Target, a bacterial methyltransferase or one domain of it: MKKIRPTSGKVKQALFNILYDITGESFLDLFAGTGEIGLTAVKKGASQVIFVEKDRKRAEQIKKKVSKYTQNFKVITADAIKFLKNYKKEAFDIIFADPPYDYKDYEKLIDLALEKLSENGVFILEHRSDRHFGADEERTYGDTTLSFWRKA

Starting minibinder: NPSEETTLHIIRVDRAKIARYRKRIAKLEKNPGDKKNREKAAELKSILKEVEKRLKRSLKEYARQQQ

In silico complex, binder last:
């Protein structure tokens, strides 16, 4: 068992309010979990949503859930860092990552995610509020912080 | 002023999107024989047109807020 901590409804709402209009954007959900964040991006009009989830059973559940709303998505069963290293296609306009609470590879994750952003794209990391990673902007919601990097 | 901050944020998002989509459209149009490139470019152009209209409205709103 690896317990998934879903993003709270408050944090999810705040994230998508900050993103504002994602119609037509490509969106990467790196630690997809239940798929709720990537599915919300689908519902708000993102044109290409990729879900990355290491657990095969969760990945299959995401595919079933999202296919009810669109056929234009992909679910990749992979480790997030391995996915980023191997991904050679078009950059993403928006990359979201909510790694597990005790995740150890934050700096590598951030570096790789930034490499895969499109020009003027945004990387968002959800993490504990007692951590800081040098983001361009932080928004704190109790114990949870959203950190934002924008690619020039 | 929170209302101004919100309007400025929307303007920044829309300008970034316009810049990205113009470059992406130009790249797709370098290979116009590819049907998928033409279809993608048309999709992006449609979205771009709506974002440009909204940007004009947001700029007018920002100017009004400065009065």
């Amino acid at each position: 068992m690896k317990k998934i901590r879903p993003t709270s409804g408050k944090v999810k709402q705040a994230l998508f309010n900050i993103l504002y209009d994602i119609t037509g954007e490509s969106f990467l959900d790196l630690f997809a979990g239940t798929g709720e964040i990537g599915l919300t991006a689908v519902k708000k009009g993102a044109s290409q949503v990729i879900f990355v989830e290491k657990d095969r059973k969760r990945a299959e559940q995401i595919k079933k859930k999202v296919s009810k709303y669109t056929q234009n998505f992909k679910v990749i069963t992979a480790d997030a860092i391995k996915f980023l290293k191997n991904y050679k296609k078009e950059a993403f306009d928006i990359i979201f990552a909510d790694p597990p609470y005790d995740y150890k590879d934050y700096e590598k994750l951030i570096d790789l995610a930034l490499e895969k952003l499109s020009e003027n794209g945004v990387f968002i990391l959800e993490h504990r509020s007692d951590r800081h990673f040098g983001a361009d902007e932080e928004r704190t919601y109790g114990d949870t912080t959203l950190s934002f990097w924008r690619k020039a | 002023n929170p209302s101004e901050e919100t309007t400025l944020h929307i303007i920044r998002v829309d300008r970034a999107k316009i810049a990205r989509y113009r470059k992406r459209i130009a790249k797709l149009e370098k290979n116009p024989g590819d049907k998928k490139n033409r279809e993608k470019a048309a999709e992006l152009k449609s979205i771009l047109k709506e974002v440009e209209k909204r940007l004009k409205r947001s700029l007018k709103e920002y100017a009004r807020q400065q009065q």

The site combines a nonpolar patch (target I18, V122, F148), the loop from Y20 to G24, and an acidic rim (E25, D93, E119). The binder's first helix lies across it, with V13 against target Y20 and with K17, R20, K23 and R24 pairing with acidic side chains. Its second helix brings R54 to the loop.

All structures and outcomes here come from computational prediction, not measurement. Each variant is compared with the template, the best design so far, and its mutations are kept only if it improves on that template. Mutations are always in the binder.

## Variant 1: two glutamines

What do I47->Q and R54->Q do to the second helix's contacts?

Prediction: Affinity falls sharply. In the template, binder I47 only grazes target T23 and G24, while R54 packs against the loop, hydrogen-bonds to target Y20 and forms a salt bridge with D21. Neutral glutamine cannot make that bridge, a plausible cause, though the variant has no reliable placement to inspect.

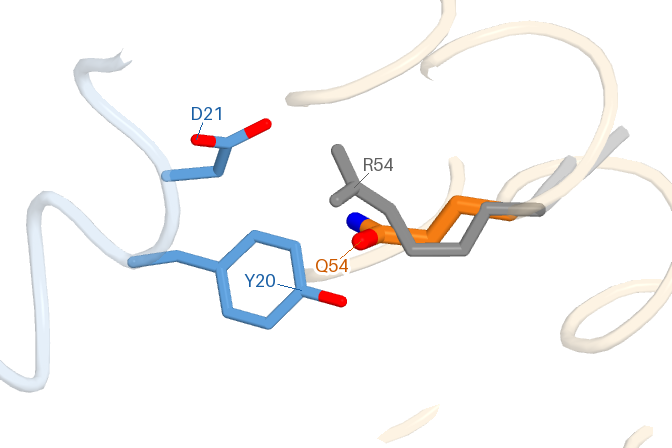
R54->Q laid onto the earlier pose near target Y20 and D21, with the old side chain gray, the new one orange and target residues blue. Throughout, dashed lines are the polar contacts of just the one model drawn; the text counts only contacts that most of the models share.

## Variant 2: glycine and methionine

How does the binder respond to A16->G with R54->M?

Prediction: The complex is greatly destabilized, and its geometry is uncertain. Glycine removes the methyl group resting on target N120 and tends to loosen helices. Methionine keeps much of arginine's reach but cannot pair with target D21. Either change could be responsible.

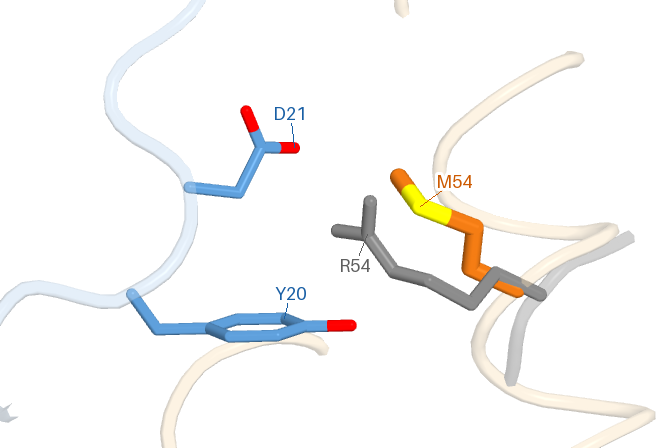
R54->M laid onto the earlier pose beside target Y20 and D21.

## Variant 3: the middle of helix 1

What follows from K17->R and Y21->L?

Prediction: Binding diminishes, and no dependable pose emerges. Binder K17 pairs with target D21 and E25, while binder Y21 hydrogen-bonds to E25 and the backbone from T23 to E25. Arginine keeps the charge in a bulkier form, and leucine has no polar group, so the fit to this polar stretch may suffer.

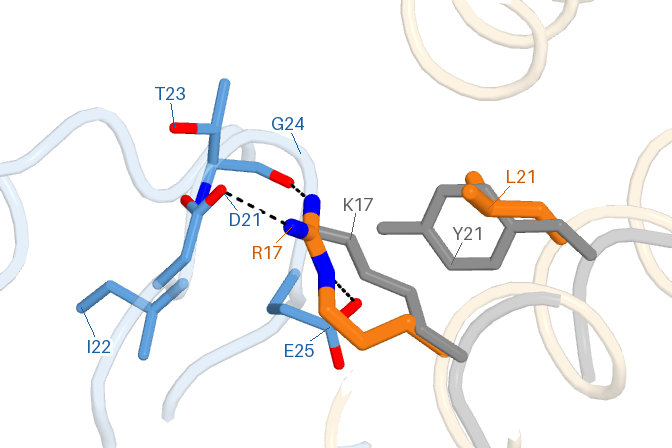
K17->R and Y21->L beside target residues D21 to E25.

## Variant 4: leucine and isoleucine

What happens with H9->L and V13->I?

Prediction: Affinity rises greatly, and this variant becomes the template. Binder H9 had a hydrogen bond to the backbone of target I18, whereas L9 packs against I18, E137, R139 and F148. Position 13 moves from target Y20 to I18 and V122. Covering the nonpolar patch probably drives the gain, though the two mutations share the credit.

The binder also shifts. Its T6 now hydrogen-bonds to target R139, and its R12 pairs with E137, albeit near the like-charged R150. Binder D14 leaves the repulsive neighborhood of target D21, while binder I10 loses target Y20 and binder K17 loses its bridge to D21.

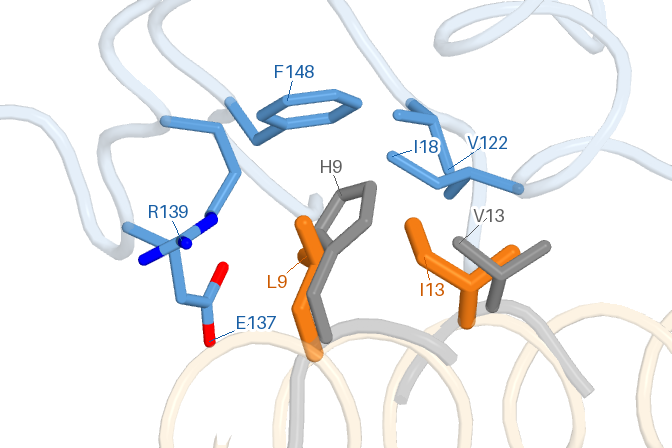
H9->L and V13->I, with the old binder laid onto the new pose, near target I18, V122, E137, R139 and F148.

## Variant 5: two serines

What is the effect of R20->S and R24->S?

Prediction: The pair is very harmful, leaving the binder without a clear position. Binder R20 bridges to target E25, packs on D93 and N120, and hydrogen-bonds to the N120 backbone. Binder R24 pairs with D93. Short, neutral serines presumably leave this acidic rim unanswered.

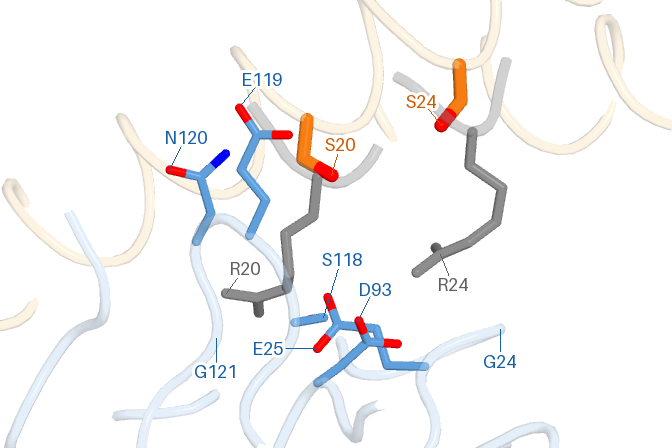
R20->S and R24->S facing target E25, D93 and S118 to G121.

## Variant 6: asparagine and tyrosine

How do R24->N and R54->Y fare?

Prediction: Affinity drops steeply, with no trustworthy pose. Asparagine cannot replace the salt bridge to target D93. In this template, binder R54 lies on target Y20 and hydrogen-bonds to the backbone of N17 and I18, an arrangement that a rigid tyrosine is unlikely to reproduce.

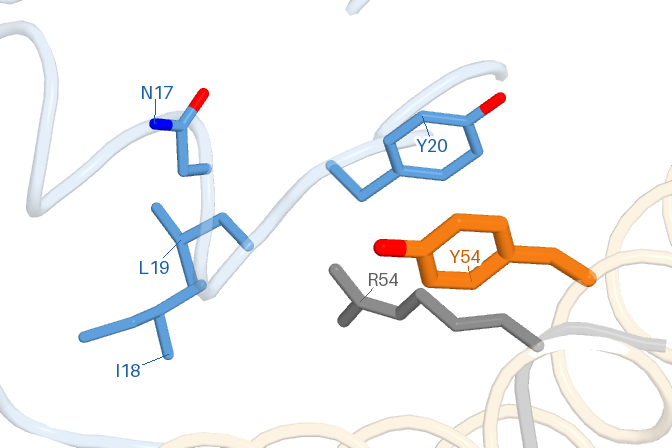
R54->Y beside target N17, I18, L19 and Y20.

## Variant 7: one mutation per helix

Do R20->Y and E43->Q change binding?

Prediction: They diminish it severely, and the placement is unresolved. Binder E43 simply rests on target T23, which glutamine could plausibly do too. The likelier cause is tyrosine, which brings no positive charge to target E25 and D93.

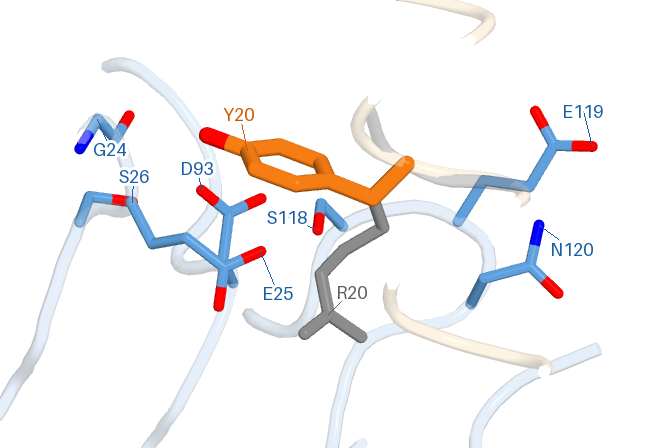
R20->Y laid onto the earlier pose near target E25, D93 and N120.

## Variant 8: along helix 2

What comes of E50->I with R54->K?

Prediction: Affinity decreases. Position 50 stays peripheral, brushing target D21 instead of Y20. Binder K54 still packs on Y20 but lacks arginine's hydrogen bonds to the backbone of target N17 and I18. Binder V51 loses Y20, while I10 gains target I18. The result suggests that arginine's branched, hydrogen-bonding tip matters beyond its charge.

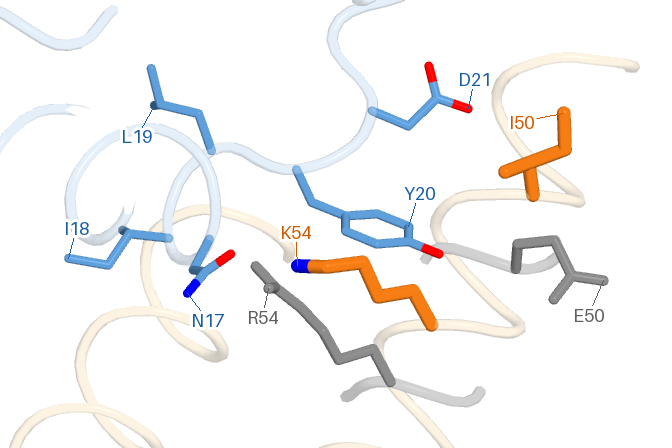
R54->K and E50->I beside target residues N17 to D21.

## Variant 9: glutamate and threonine

How does the interface take R20->E and K23->T?

Prediction: The complex is strongly destabilized, with no settled pose. Glutamate would put a negative charge beside target E25 and D93, and threonine cannot keep binder K23's salt bridge to E119. Attraction at the rim probably gives way to repulsion.

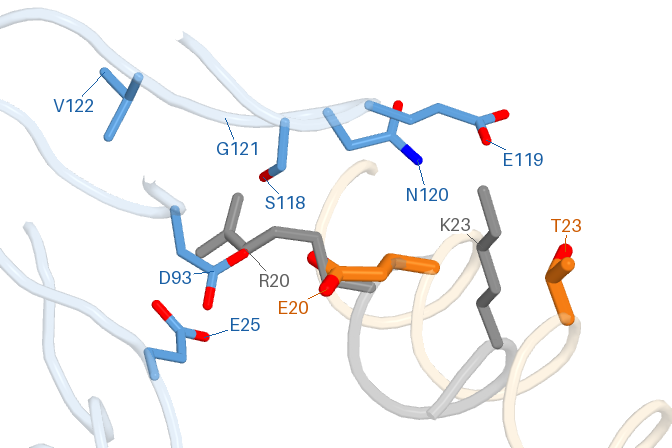
R20->E and K23->T near target E25, D93, E119 and N120.

## Variant 10: valine and lysine

What do T6->V and R20->K do?

Prediction: Affinity falls a long way. Binder V6 still touches target R139 but cannot hydrogen-bond to it. Binder K20 bridges to both E25 and D93, yet loses arginine's packing and backbone bond at target N120. Binder L9 also loses R139, I13 loses I18, and Y21 trades the D21 backbone for a bond to E25. Keeping the charge is not enough here, although either mutation could carry the cost.

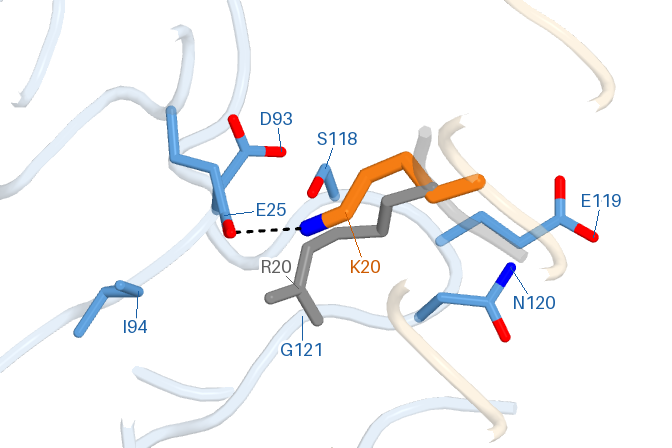
R20->K among target E25, D93 and S118 to G121.

## Variant 11: neighboring turns

What results from I13->V and A16->I?

Prediction: Binding is much diminished, and the binder cannot be placed with confidence. Valine shortens the side chain that reaches target I18 and V122. Binder A16 sits at the fringe of target N120 and R150, where a branched isoleucine may be too bulky.

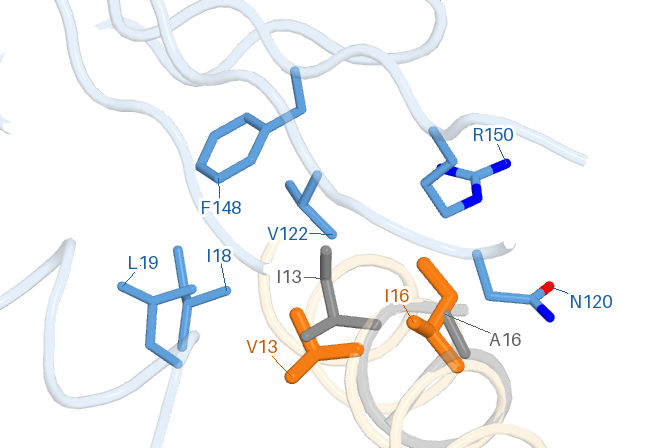
I13->V and A16->I laid onto the earlier pose near target I18, N120, V122 and R150.

## Variant 12: glutamate and histidine

How do K17->E and R24->H affect the complex?

Prediction: They destabilize it markedly, leaving no reliable pose. Binder K17 donates hydrogen bonds to the backbone of target L19 and D21, which glutamate cannot do. Histidine, shorter and mostly neutral, is probably a poor substitute for arginine opposite target D93.

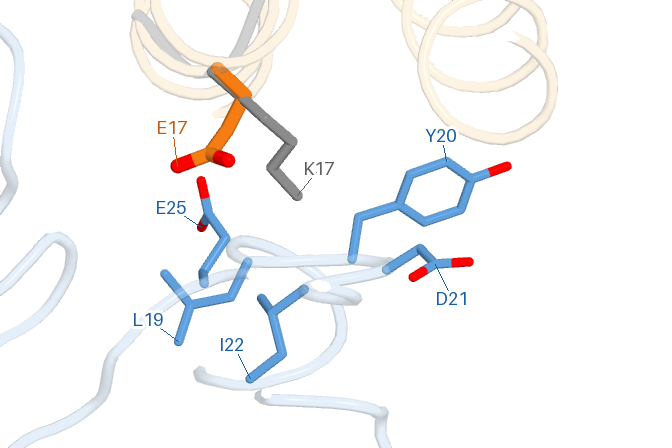
K17->E laid onto the earlier pose near target L19, D21 and E25.

## Variant 13: valine and histidine

What about I13->V together with K23->H?

Prediction: Affinity decreases sharply. Binder V13 rests on target Y20 instead of I18 and V122. Binder H23 makes no lasting contact, so the bridge to target E119 is gone, and binder Y21 loses its bond to the D21 backbone. Both variants that restore valine fare poorly, hinting that isoleucine's extra carbon matters, but neither tests it alone.

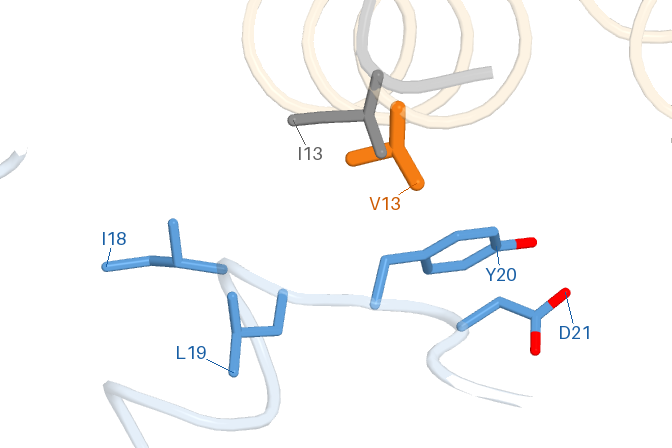
I13->V, with the old binder laid onto the new pose, beside target I18 to D21.

## Variant 14: leucine and phenylalanine

What is the outcome of A19->L with E43->F?

Prediction: The mutations are very harmful. Binder A19 packed on target N120, which L19 merely grazes. Binder F43 leaves target T23 and only skims target G24 and S47. The pose shifts: binder I10 returns to target Y20 and binder K17 to D21 and T23, while T6 loses its bond to R139 and L9 loses E137 and R139. The added bulk may push the binder out of its seat.

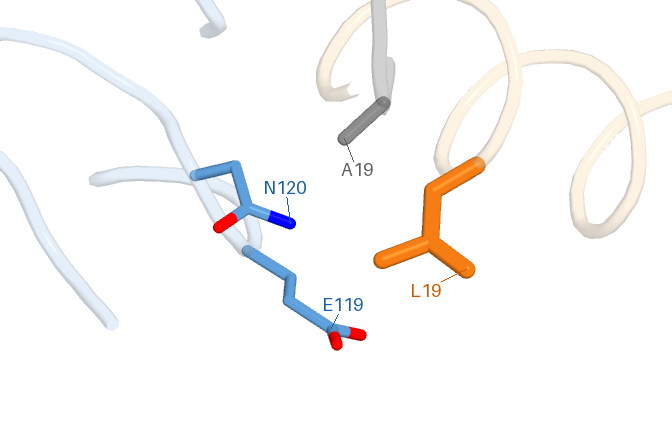
A19->L next to target E119 and N120.

## Variant 15: histidine and lysine

How does binding respond to Y21->H and R24->K?

Prediction: Affinity increases, making this the new template. Binder H21 still packs on target E25, though without tyrosine's bonds to the backbone of D21 and T23. Binder K24 keeps the bridge to D93 and adds a hydrogen bond to the backbone of target G24. Binder I10 gains target I18. Lysine may suit this edge better, but the contacts do not show which mutation helps.

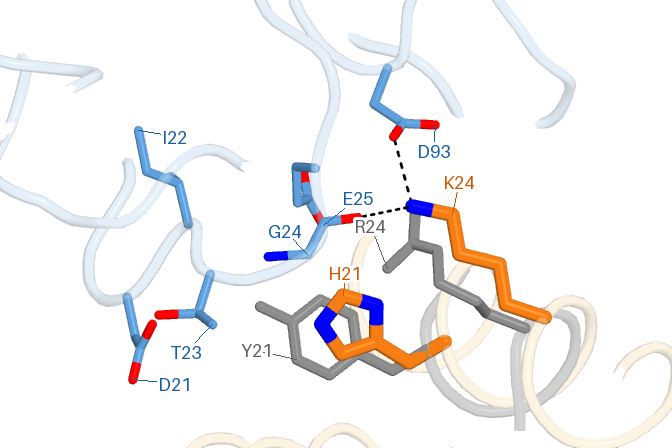
Y21->H and R24->K near target D21 to E25 and D93.

## Variant 16: glycine and leucine

What do L9->G and R20->L bring?

Prediction: Affinity plunges, and no convincing pose remains. Glycine removes the side chain covering target I18 and F148, while leucine can neither pair with E25 nor bond to the N120 backbone. The variant probably loses both a nonpolar and a polar anchor.

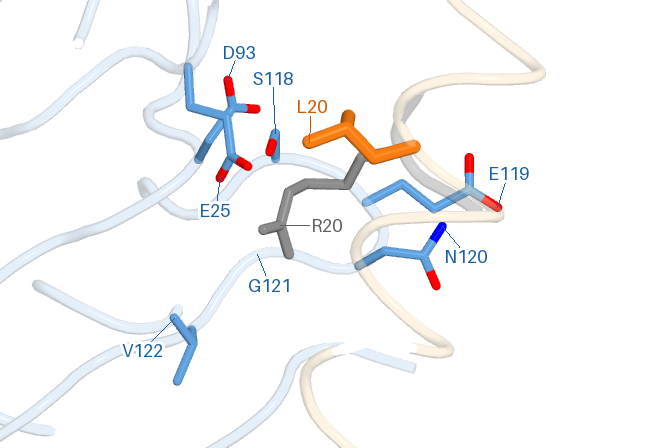
R20->L near target E25, D93 and N120.

## Variant 17: facing the loop

What happens with I47->S and E50->R?

Prediction: The pair boosts binding and is carried into the template. Binder I47 packed on target D21 and T23, whereas the serine keeps T23 and hydrogen-bonds to D21. Binder E50 hardly reached target Y20, but R50 forms a salt bridge with D21. Binder K17 also gains packing on D21, and K24 a bridge to E25. Polar partners likely suit this aspartate better than a hydrocarbon and a nearby acid.

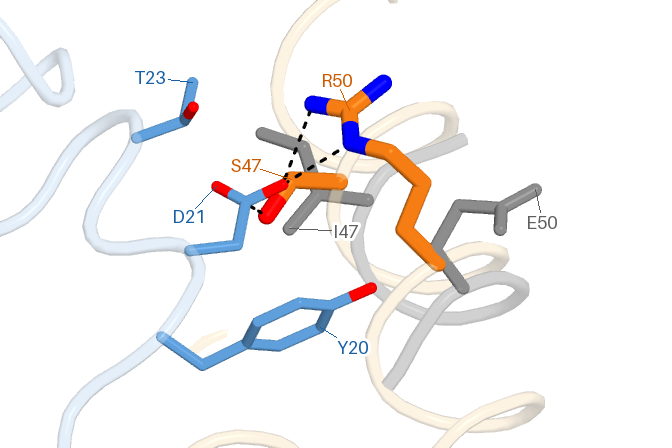
I47->S and E50->R around target Y20, D21 and T23.

## Variant 18: two arginines

What is the effect of R12->H and R50->V?

Prediction: The changes are harmless but bring no gain, so the template stays. Binder H12 still packs on target R150, shedding both the bridge to E137 and the repulsion from R150, which may offset each other. Binder V50 exchanges the D21 bridge for packing on target Y20, and binder E5 loses a bridge to target R139. None of these salt bridges appears essential.

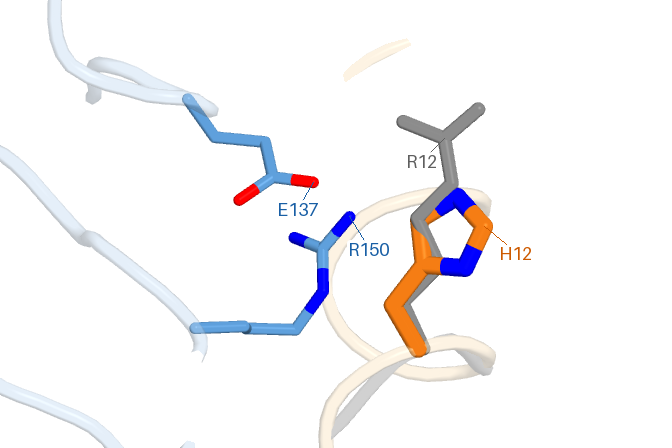
R12->H beside target E137 and R150.

## Variant 19: two acidic residues

Do D34->S and E43->L make a difference?

Prediction: Affinity is essentially unchanged, and neither mutation is kept. Binder position 34 lies in a loop and has no steady target contact with either side chain. Binder L43 touches target T23 more lightly than glutamate does, and binder E5 again loses its bridge to R139. These contacts seem peripheral.

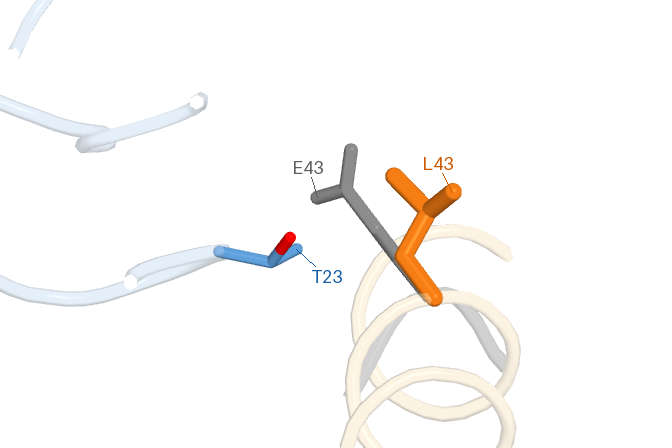
E43->L beside target T23.

## What the target wants

The best design is variant 17, which carries H9->L, V13->I, Y21->H, R24->K, I47->S and E50->R. Its modelled interface is confident, and its predicted affinity is far above that of the start.

Final sequence: NPSEETTLLIIRIDRAKIARHRKKIAKLEKNPGDKKNREKAAELKSSLKRVEKRLKRSLKEYARQQQ

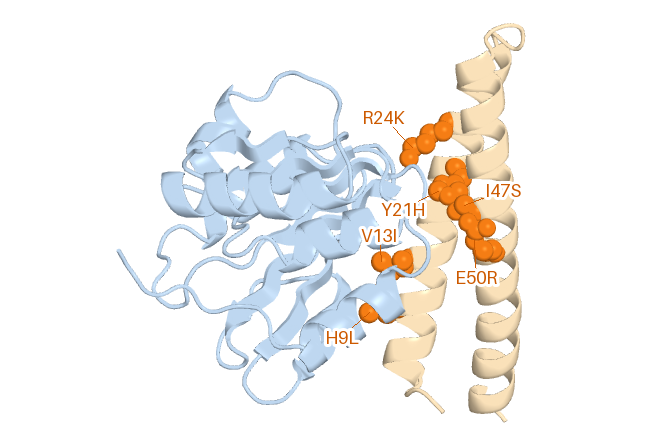
The final complex, with the target pale blue, the binder pale orange and the side chains that differ from the start as orange spheres.

Because mutations come in pairs, the role of any single position is an inference. The predictions favor nonpolar side chains at binder 9 and 13, leucine and isoleucine here, over target I18, V122 and F148, with a hydrogen-bonding threonine at 6 beside target R139.

At the acidic rim, they favor long, positive side chains: arginine at binder 20, reaching both target E25 and the N120 backbone, and lysines at 23 and 24 facing E119 and D93. Histidine at binder 21 is enough to pack on E25. Around the target loop, they favor hydrogen-bond donors: lysine at binder 17 and arginine at 54 for the backbone, and serine at 47 for D21. Binder positions 12, 34 and 50 look more forgiving, and 43 accepts leucine.

The predictions argue against replacing binder R20 or R54, even with lysine, placing acids at 17 or 20, shrinking 9 or 13, and adding bulk at 16 or 19, where alanines sit close to target N120.